The surface this binder covers on bacterial succinyl-diaminopimelate desuccinylase consists of an exposed β-strand edge, a largely hydrophobic helix face beside it, and a shorter helix on the other side. A prediction model supplies every structure and verdict here, and no assay stands behind them.

Target sequence: MANPSSTEIVGDVVKNGRRGSLTCNLTIHGVQGHVAYPHLADNPVHRAAPFLNELVAIEWDRGNDFFPATSMQVANIQAGTGSNNVIPGELFVQFNFRFSTELTDEMIKERVHALLEKHQLRYTVDWWLSGQPFLTARGKLVDAVVNAIEHYNEIKPQLLTTGGTSDGRFIARMGAQVVELGPVNATIHKINECVNAADLQLLARMYQRIMEQLVA

Starting binder: MPDIKKLVKEFKPKFVIKSSLGVYIFISEDKDKPKLDAFFNKDFFAEKLEKVVEKFNKKIKKKKQ

Structure prediction before any mutation:
């Protein structure tokens, strides 16, 4: 899904950053067995239940002026052999964090591992960091963008960091300031939705004015 | 489509403006380097901006002489 900046009119939202994305692929190990003989097995689903209950209840942070709070979602959970008579030997849980600058990926990992150890689980994990959070603070670039939008649409844009992963994370990591200014999001919930041609002309004029301000 | 990570590493822009339409405007404040560069996913929006960027680059070169 694309994550454009504008919502209702061109320039009402400018993206000046993004939350990070960190995925945990967690396997909780048990001992497979027959349901009639639970003392000969170790059910990883039963072992994990208190851990999962705590994990989904964590308030990771409260965000800040630029970022919504860090959020976690369990995306996948799988166990079992398909038989109603078999206690599974493993439980797989995949969960993802969209994290703000209030936390590092290392702090998230430490807390998850501490919670796993608290519940005395046998586990393996595979962490995948898709991107660090980034922010373009107020300054020359943001002011130029805001000024151009105010000039052509007489609105004050919101500066937001919401949305999916952006290649802006690589741009920011290399030391550049980056903002995203795009057309009204006509495609979030529609296939093949076209962008308004007048909006594209307006966007081009905004870009020209931004360039004039930055290159004068 | 060019690899944006490679382009940023090569051009080292100070400012980047991008859109979901695949347009990237790179701006440098280095007095000894080109001020503007642009990269497009060849669509209608890109054609308009390409002409604007070309105009700016010509104007900036005249000022530097």
């Amino acid at each position: 899904m694309a994550n454009p900046s504008s919502t209702e009119i061109v320039g009402d939202v400018v993206k000046n950053g993004r939350r990070g994305s960190l995925t945990c692929n967690l396997t909780i190990h048990g001992v497979q067995g027959h349901v009639a003989y639970p003392h000969l097995a170790d059910n990883p689903v039963h072992r994990a239940a208190p851990f999962l209950n705590e994990l989904v209840a964590i308030e990771w942070d409260r965000g800040n002026d630029f970022f919504p709070a860090t959020s976690m979602q369990v995306a996948n959970i799988q166990a079992g052999t398909g038989s109603n008579n078999v206690i599974p030997g493993e439980l797989f849980v995949q969960f993802n964090f969209r994290f703000s600058t209030e936390l590092t990926d290392e702090m998230i990992k430490e807390r998850v591992h501490a919670l796993l150890e608290k519940h005395q689980l046998r586990y393996t994990v595979d962490w995948w960091l898709s991107g660090q959070p980034f922010l373009t603070a107020r300054g020359k670039l943001v002011d130029a963008v805001v000024n151009a939008i105010e000039h052509y649409n007489e609105i004050k844009p919101q500066l937001l960091t919401t949305g999916g992963t952006s290649d802006g994370r690589f741009i920011a990591r290399m030391g550049a300031q980056v903002v995203e200014l795009g057309p009204v999001n006509a495609t979030i919930h529609k296939i093949n939705e076209c962008v308004n041609a007048a909006d594209l002309q307006l966007l081009a004029r905004m870009y020209q004015r931004i360039m004039e301000q930055l290159v004068a | 489509m060019p690899d944006i990570k490679k382009l940023v590493k090569e051009f080292k822009p100070k400012f980047v403006i991008k859109s979901s339409l695949g347009v990237y405007i790179f701006i440098s404040e280095d007095k000894d380097k080109p001020k503007l560069d642009a990269f497009f996913n060849k669509d209608f929006f890109a054609e308009k901006l390409e002409k604007v960027v070309e105009k700016f680059n010509k104007k900036i070169k005249k000022k530097k002489q």

Binder residues 14 to 18 pair with target residues 177 to 181, extending the sheet. The binder's first helix lies against Asp167, Phe170, Ile171 and Met174, and its second follows the target helix from Ala204 to Val215. Residues numbered above 100 are the target's, and the rest are the binder's unless stated. Each variant is compared with the template, the best design so far.

## Variant 1: positions 24 and 49

Tyr24, which hydrogen-bonds to Asp167 and touches Ile171, goes to Phe, and Leu49, resting on Ala204 and Tyr207, goes to Glu. Predicted binding is reduced. Phe24 holds no steady contact, and Glu49 keeps only Ala204. The missing hydroxyl and a carboxylate beside a hydrophobic face are both plausible costs.

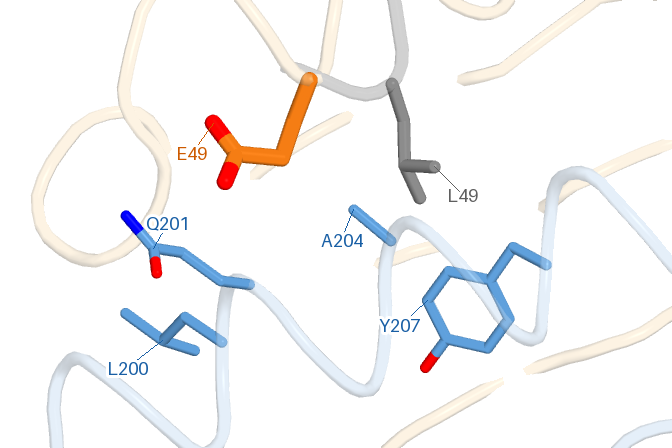
Leu49 to Glu near Leu200, Ala204 and Tyr207, with the old side chain gray, the new one orange and target residues blue. Dashes in these pictures mark polar contacts in a single prediction; only those that persist from model to model count as bonds in the text.

## Variant 2: positions 19 and 48

The substitutions are Ser19 to Ala and Lys48 to Glu. The serine only grazes Tyr207 and residues 180 to 182, and the lysine Gln201 and Ala204. This variant is expected to be a stronger binder and becomes the template. Ala19 settles against Tyr207, Glu48 reaches Leu200, and Lys59 gains a salt bridge to Glu212. A methyl may suit the space beside the ring better than a hydroxyl, though neither substitution is tested alone.

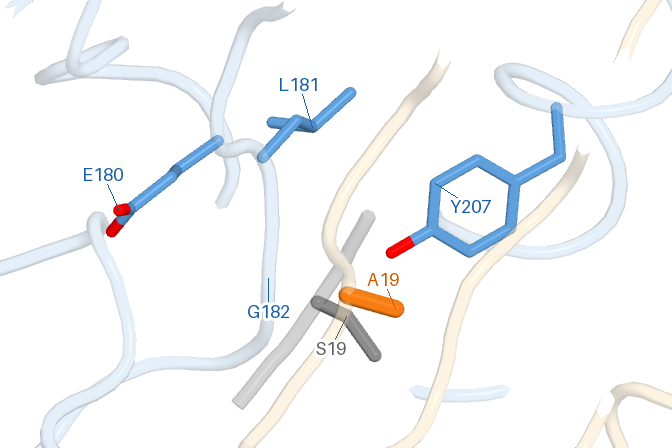
Ser19 to Ala beside Leu181, Gly182 and Tyr207.

## Variant 3: positions 5 and 16

Lys5 to Ala shortens a side chain lying on Phe170 and Met174, near the like charge of Arg173. Val16 to Asn alters a paired strand residue touching Ile171 and Val178. Predicted binding is sharply reduced, and the model cannot place the binder reliably. I suspect Asn16, since it is polar and a poorer strand former than valine, but Ala5 may contribute.

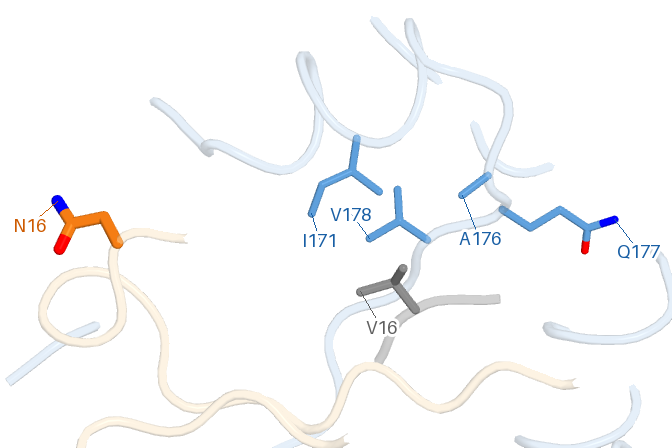
Val16 to Asn, laid onto the template's pose, near Ile171 and Val178.

## Variant 4: positions 2 and 48

Pro2, with no steady target contact, goes to Ile, and Glu48, on Leu200, goes to Leu. Predicted binding is essentially unchanged, so the template stays. Ile2 also remains free, while Leu48 adds Gln201 and Ala204. Extra hydrophobic contact here brings no evident gain.

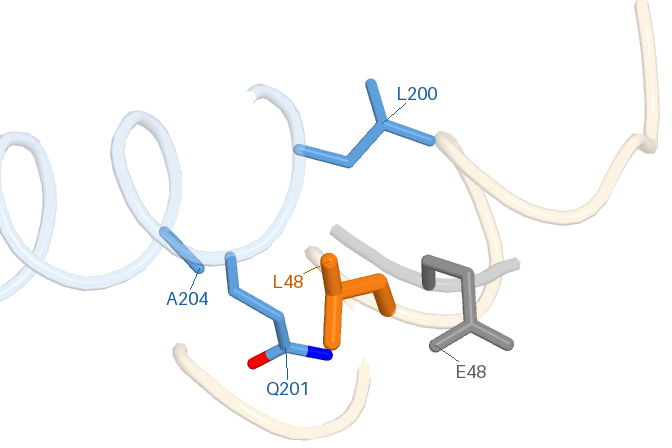
Glu48 to Leu near Leu200, Gln201 and Ala204.

## Variant 5: positions 14, 24 and 56

Here we have Lys14 to Arg, Tyr24 to Phe and Phe56 to His. Lys14 pairs with Gln177 through its backbone, Tyr24 bonds to Asp167, and Phe56 covers Met211, Glu212 and Val215. The variant is expected to be a weaker binder. Arg14 preserves the pairing, but Phe24 touches Asp167 and Ile171 without the hydrogen bond, and His56 loses Val215. Both Phe24 variants fare worse, which suggests, without isolating it, that the hydroxyl matters.

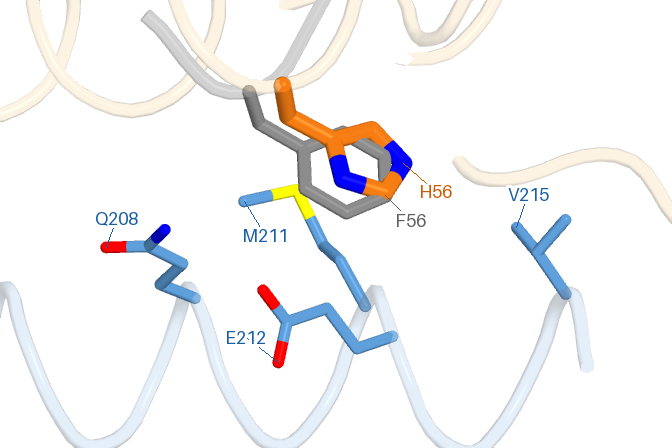
Phe56 to His near Met211, Glu212 and Val215.

## Variant 6: positions 44 and 56

Phe44, which just brushes Leu200, and Phe56, on Met211, Glu212 and Val215, both go to Leu. Predicted binding is reduced. Leu44 stays marginal, and Leu56, like histidine, loses Val215. The reach of phenylalanine may matter in this template, beyond hydrophobicity alone.

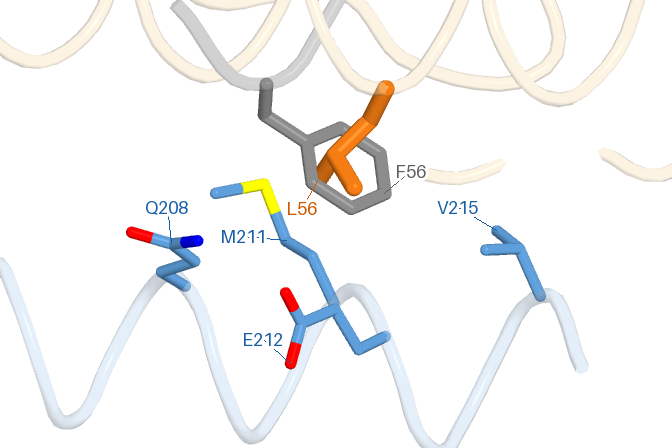
Phe56 to Leu near Met211, Glu212 and Val215.

## Variant 7: positions 14 and 18

Lys14 to Asn and Lys18 to Ser alter residues whose backbones pair with Gln177, Val179 and Leu181; Lys18 also forms a salt bridge with Asp167. The swap leaves predicted binding about the same, and is not kept. The salt bridge disappears while the backbone bonds survive, so the main chain probably does most of the work at these positions.

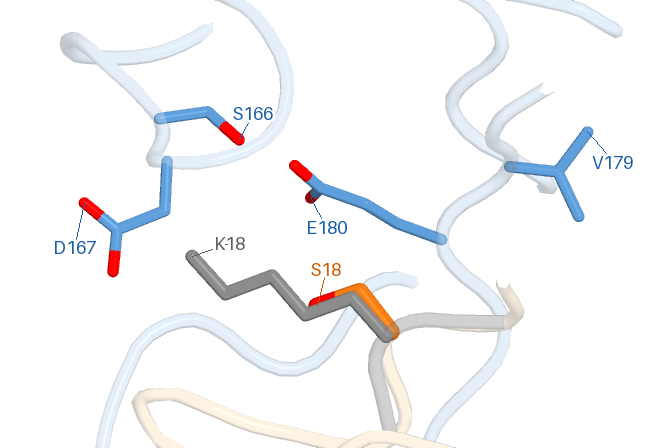
Lys18 to Ser near Asp167, Val179 and Glu180.

## Variant 8: positions 5, 17 and 29

This variant combines Lys5 to Arg, Ile17 to Leu and Glu29 to Lys. Lys5 lies on Phe170 and Met174, Ile17 meets Tyr207 and Ile210, and Glu29 forms a salt bridge with Lys140. Predicted binding is unchanged, and the template stands. Arg5 and Leu17 keep the old contacts, with Leu17 adding Leu141, while Lys29 lets go of the target. That salt bridge looks dispensable.

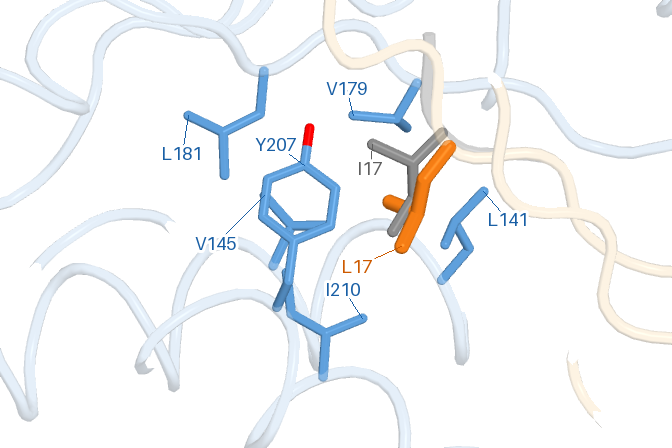
Ile17 to Leu among Leu141, Tyr207 and Ile210.

## Variant 9: positions 5 and 20

Lys5, on Phe170 and Met174, again goes to Arg, and Ser20, which only skims the target's Ala2, goes to Gly. Predicted binding holds level, and neither is carried forward. Arg5 covers the same residues and Gly20 has no steady partner. In this template the serine apparently has little to lose.

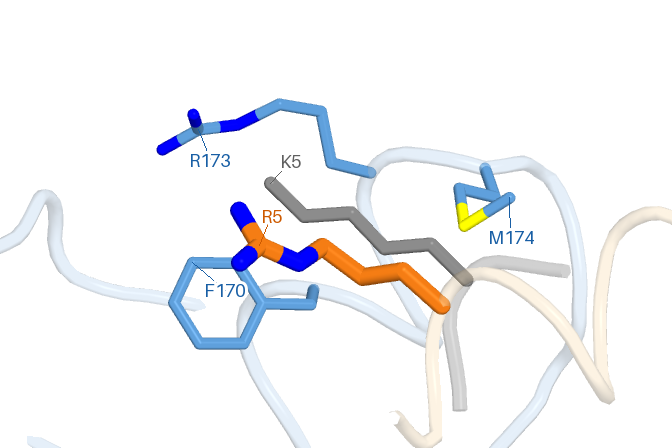
Lys5 to Arg near Phe170, Arg173 and Met174.

## Variant 10: positions 13 and 59

Pro13 to Glu changes a loop residue in faint contact with Ala176, and Lys59 to His changes the salt-bridge partner of Glu212. The result is expected to be a much weaker binder, with no dependable placement on the target. Proline may shape the entry to the pairing strand, or the lost charge may count; the contacts cannot decide.

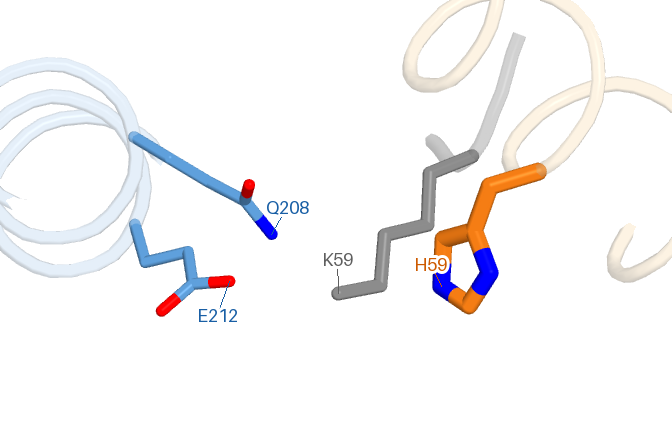
Lys59 to His, laid onto the template's pose, near Gln208 and Glu212.

## Variant 11: positions 27 and 31

Ile27, against Met211 and Leu214, goes to Val, and Lys31, at the fringe of Ala216, goes to Tyr. With predicted binding about unchanged, the template is retained. Val27 keeps Leu214, and Tyr31 finds no steady partner. Ile25 picks up Met211, perhaps compensating for the shorter valine.

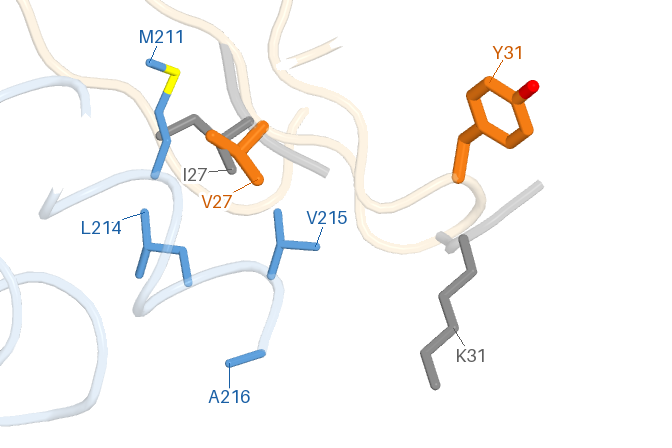
Ile27 to Val and Lys31 to Tyr near Met211, Leu214 and Ala216.

## Variant 12: positions 44, 48 and 49

The substitutions are Phe44 to Met, Glu48 to Gln and Leu49 to Arg. Phe44 brushes Leu200, Glu48 rests on it, and Leu49 touches Tyr207. Predicted binding is improved, and this becomes the template. Met44 has no steady contact, Gln48 meets Ala204 and Gln208, and Arg49 lies on Met211, as its long aliphatic stem allows. Elsewhere, Ser20 now hydrogen-bonds to Tyr207 through both backbone and side chain. The gain may come from this reseating, which no single substitution can claim.

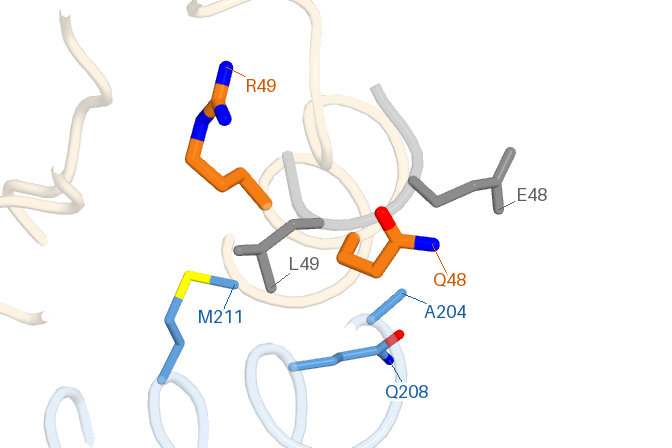
Glu48 to Gln and Leu49 to Arg near Ala204, Gln208 and Met211, with the old binder laid onto the new pose.

## Variant 13: positions 19 and 59

Ala19, against Tyr207, goes to Met, and Lys59, now only grazing Ala216, goes to Ile. Predicted binding is greatly reduced. Met19 still touches Tyr207 and Ile59 stays marginal, but the binder shifts, losing the Ser20 bonds to Tyr207 and a salt bridge between Lys18 and Glu180. Methionine is probably too bulky here, although both variants replacing Lys59 fare badly.

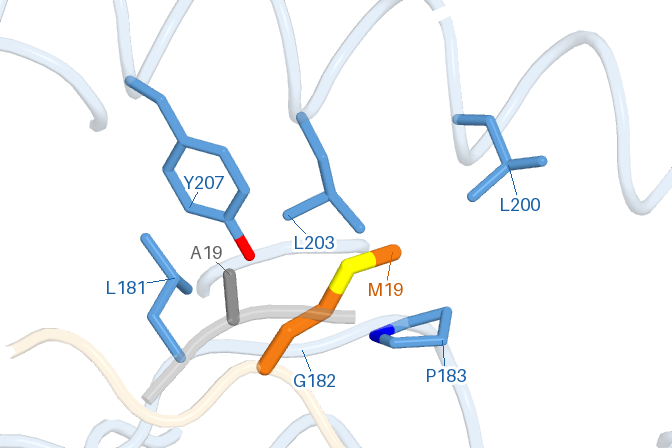
Ala19 to Met among Leu181, Pro183, Leu203 and Tyr207.

## Variant 14: positions 16, 18 and 56

Val16 to Phe and Lys18 to Trp fall in the paired strand, where valine meets Ile171 and Val178 and lysine meets Glu180. Phe56 to Ile changes a residue now in slight contact with Val215. A far weaker binder is expected, and the model finds no trustworthy arrangement for the complex. The large rings may crowd the strand away from its partner, though Ile56 cannot be excluded.

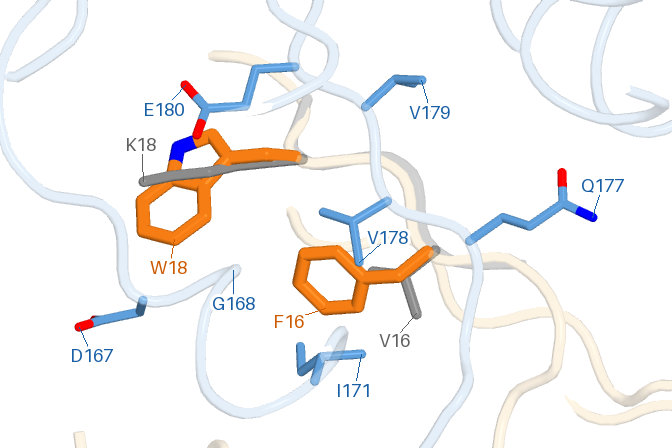
Val16 to Phe and Lys18 to Trp near Ile171, Val178 and Glu180.

## Variant 15: positions 18, 20 and 48

Lys18 goes to Thr, Ser20 to Gly and Gln48 to Met. Their partners in the template include Glu180 for Lys18, Tyr207 for Ser20, and Ala204 and Gln208 for Gln48. Predicted binding is strongly reduced. Thr18 keeps the backbone pairing without the salt bridge, Gly20 loses the bonds to Tyr207, and Met48 trades Gln208 for Tyr207. Glycine was tolerated before Ser20 made those bonds, so its cost may depend on the template.

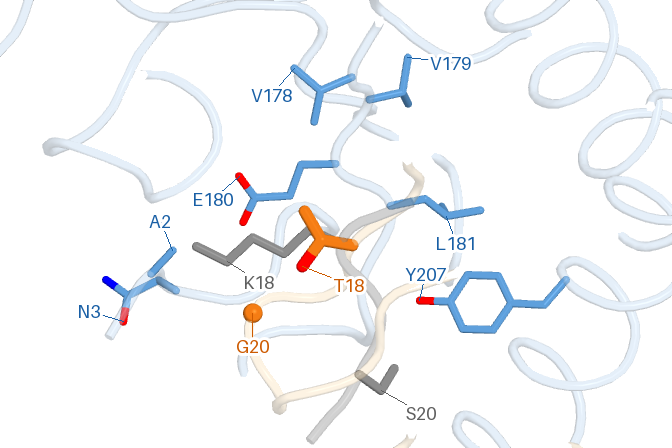
Lys18 to Thr and Ser20 to Gly near Glu180, Leu181 and Tyr207.

## Variant 16: positions 1 and 17

Met1, which touches Asp167, goes to Ser, and Ile17, on Tyr207 and Ile210, goes to Leu. The variant is expected to be a stronger binder and takes over as the template. Ser1 forms a backbone hydrogen bond to Asp167, while Leu17 keeps the same partners. Leu17 appeared earlier without a gain, which points tentatively to Ser1, but the background differs.

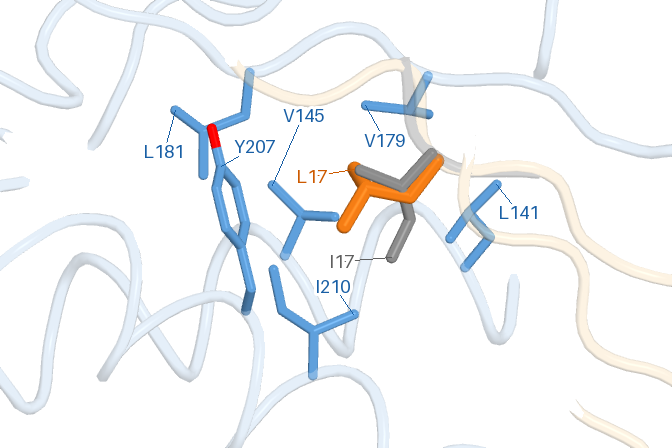
Ile17 to Leu near Leu181, Tyr207 and Ile210.

## Variant 17: positions 5, 20 and 48

Lys5 to Arg, Ser20 to Gly and Gln48 to Met replace residues contacting Phe170, Tyr207, and Ala204 with Gln208, respectively. Predicted binding is markedly reduced. Arg5 adds Met174, but Gly20 gives up Tyr207, Met48 moves onto that ring, and Arg49 leaves Met211. Since Arg5 was tolerated earlier, the likely cause is Gly20, Met48 or both, the pair shared with variant 15.

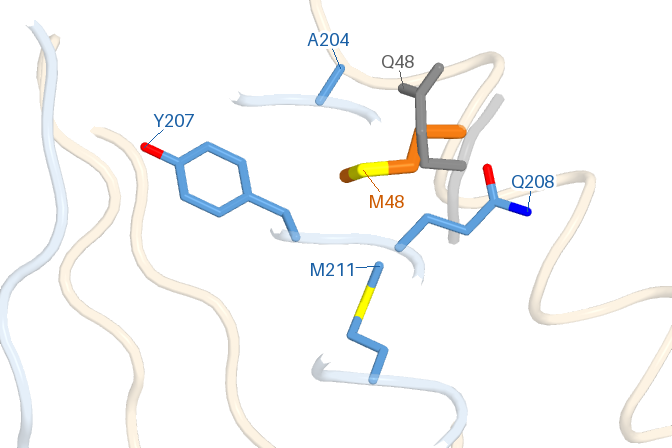
Gln48 to Met near Ala204, Tyr207 and Gln208.

## The best design and what the target wants

Variant 16 is the best overall, with a confidently modelled interface and predicted binding greatly improved over the start. It carries Ser1, Leu17, Ala19, Met44, Gln48 and Arg49.

Final binder: SPDIKKLVKEFKPKFVLKASLGVYIFISEDKDKPKLDAFFNKDMFAEQREKVVEKFNKKIKKKKQ

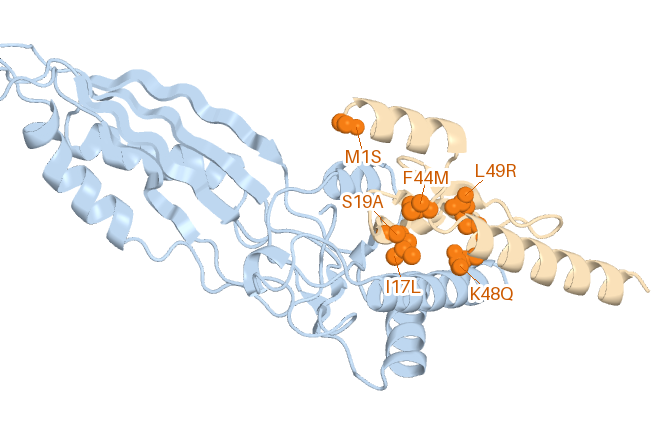
The final complex, with the target pale blue, the binder pale orange and side chains that differ from the start as orange spheres.

The predictions favor a binder strand paired with Gln177, Val179 and Leu181, with a compact hydrophobic valine at 16 and isoleucine or leucine at 17. Positions 14 and 18 can accept small polar residues. Around Tyr207, they favor a small Ala19 and a hydrogen-bonding Ser20, and at Asp167, the hydroxyl of Tyr24 and a backbone bond from Ser1. Along the target's long helix, the preferred set is a polar Gln48, a long Arg49 and an aromatic Phe56.

They disfavor asparagine or phenylalanine at 16, bulk at 18 or 19, glutamate at 49, Gly20 together with Met48, and replacing Pro13 or Lys59. Because every variant combines substitutions, each of these single-position preferences remains an inference.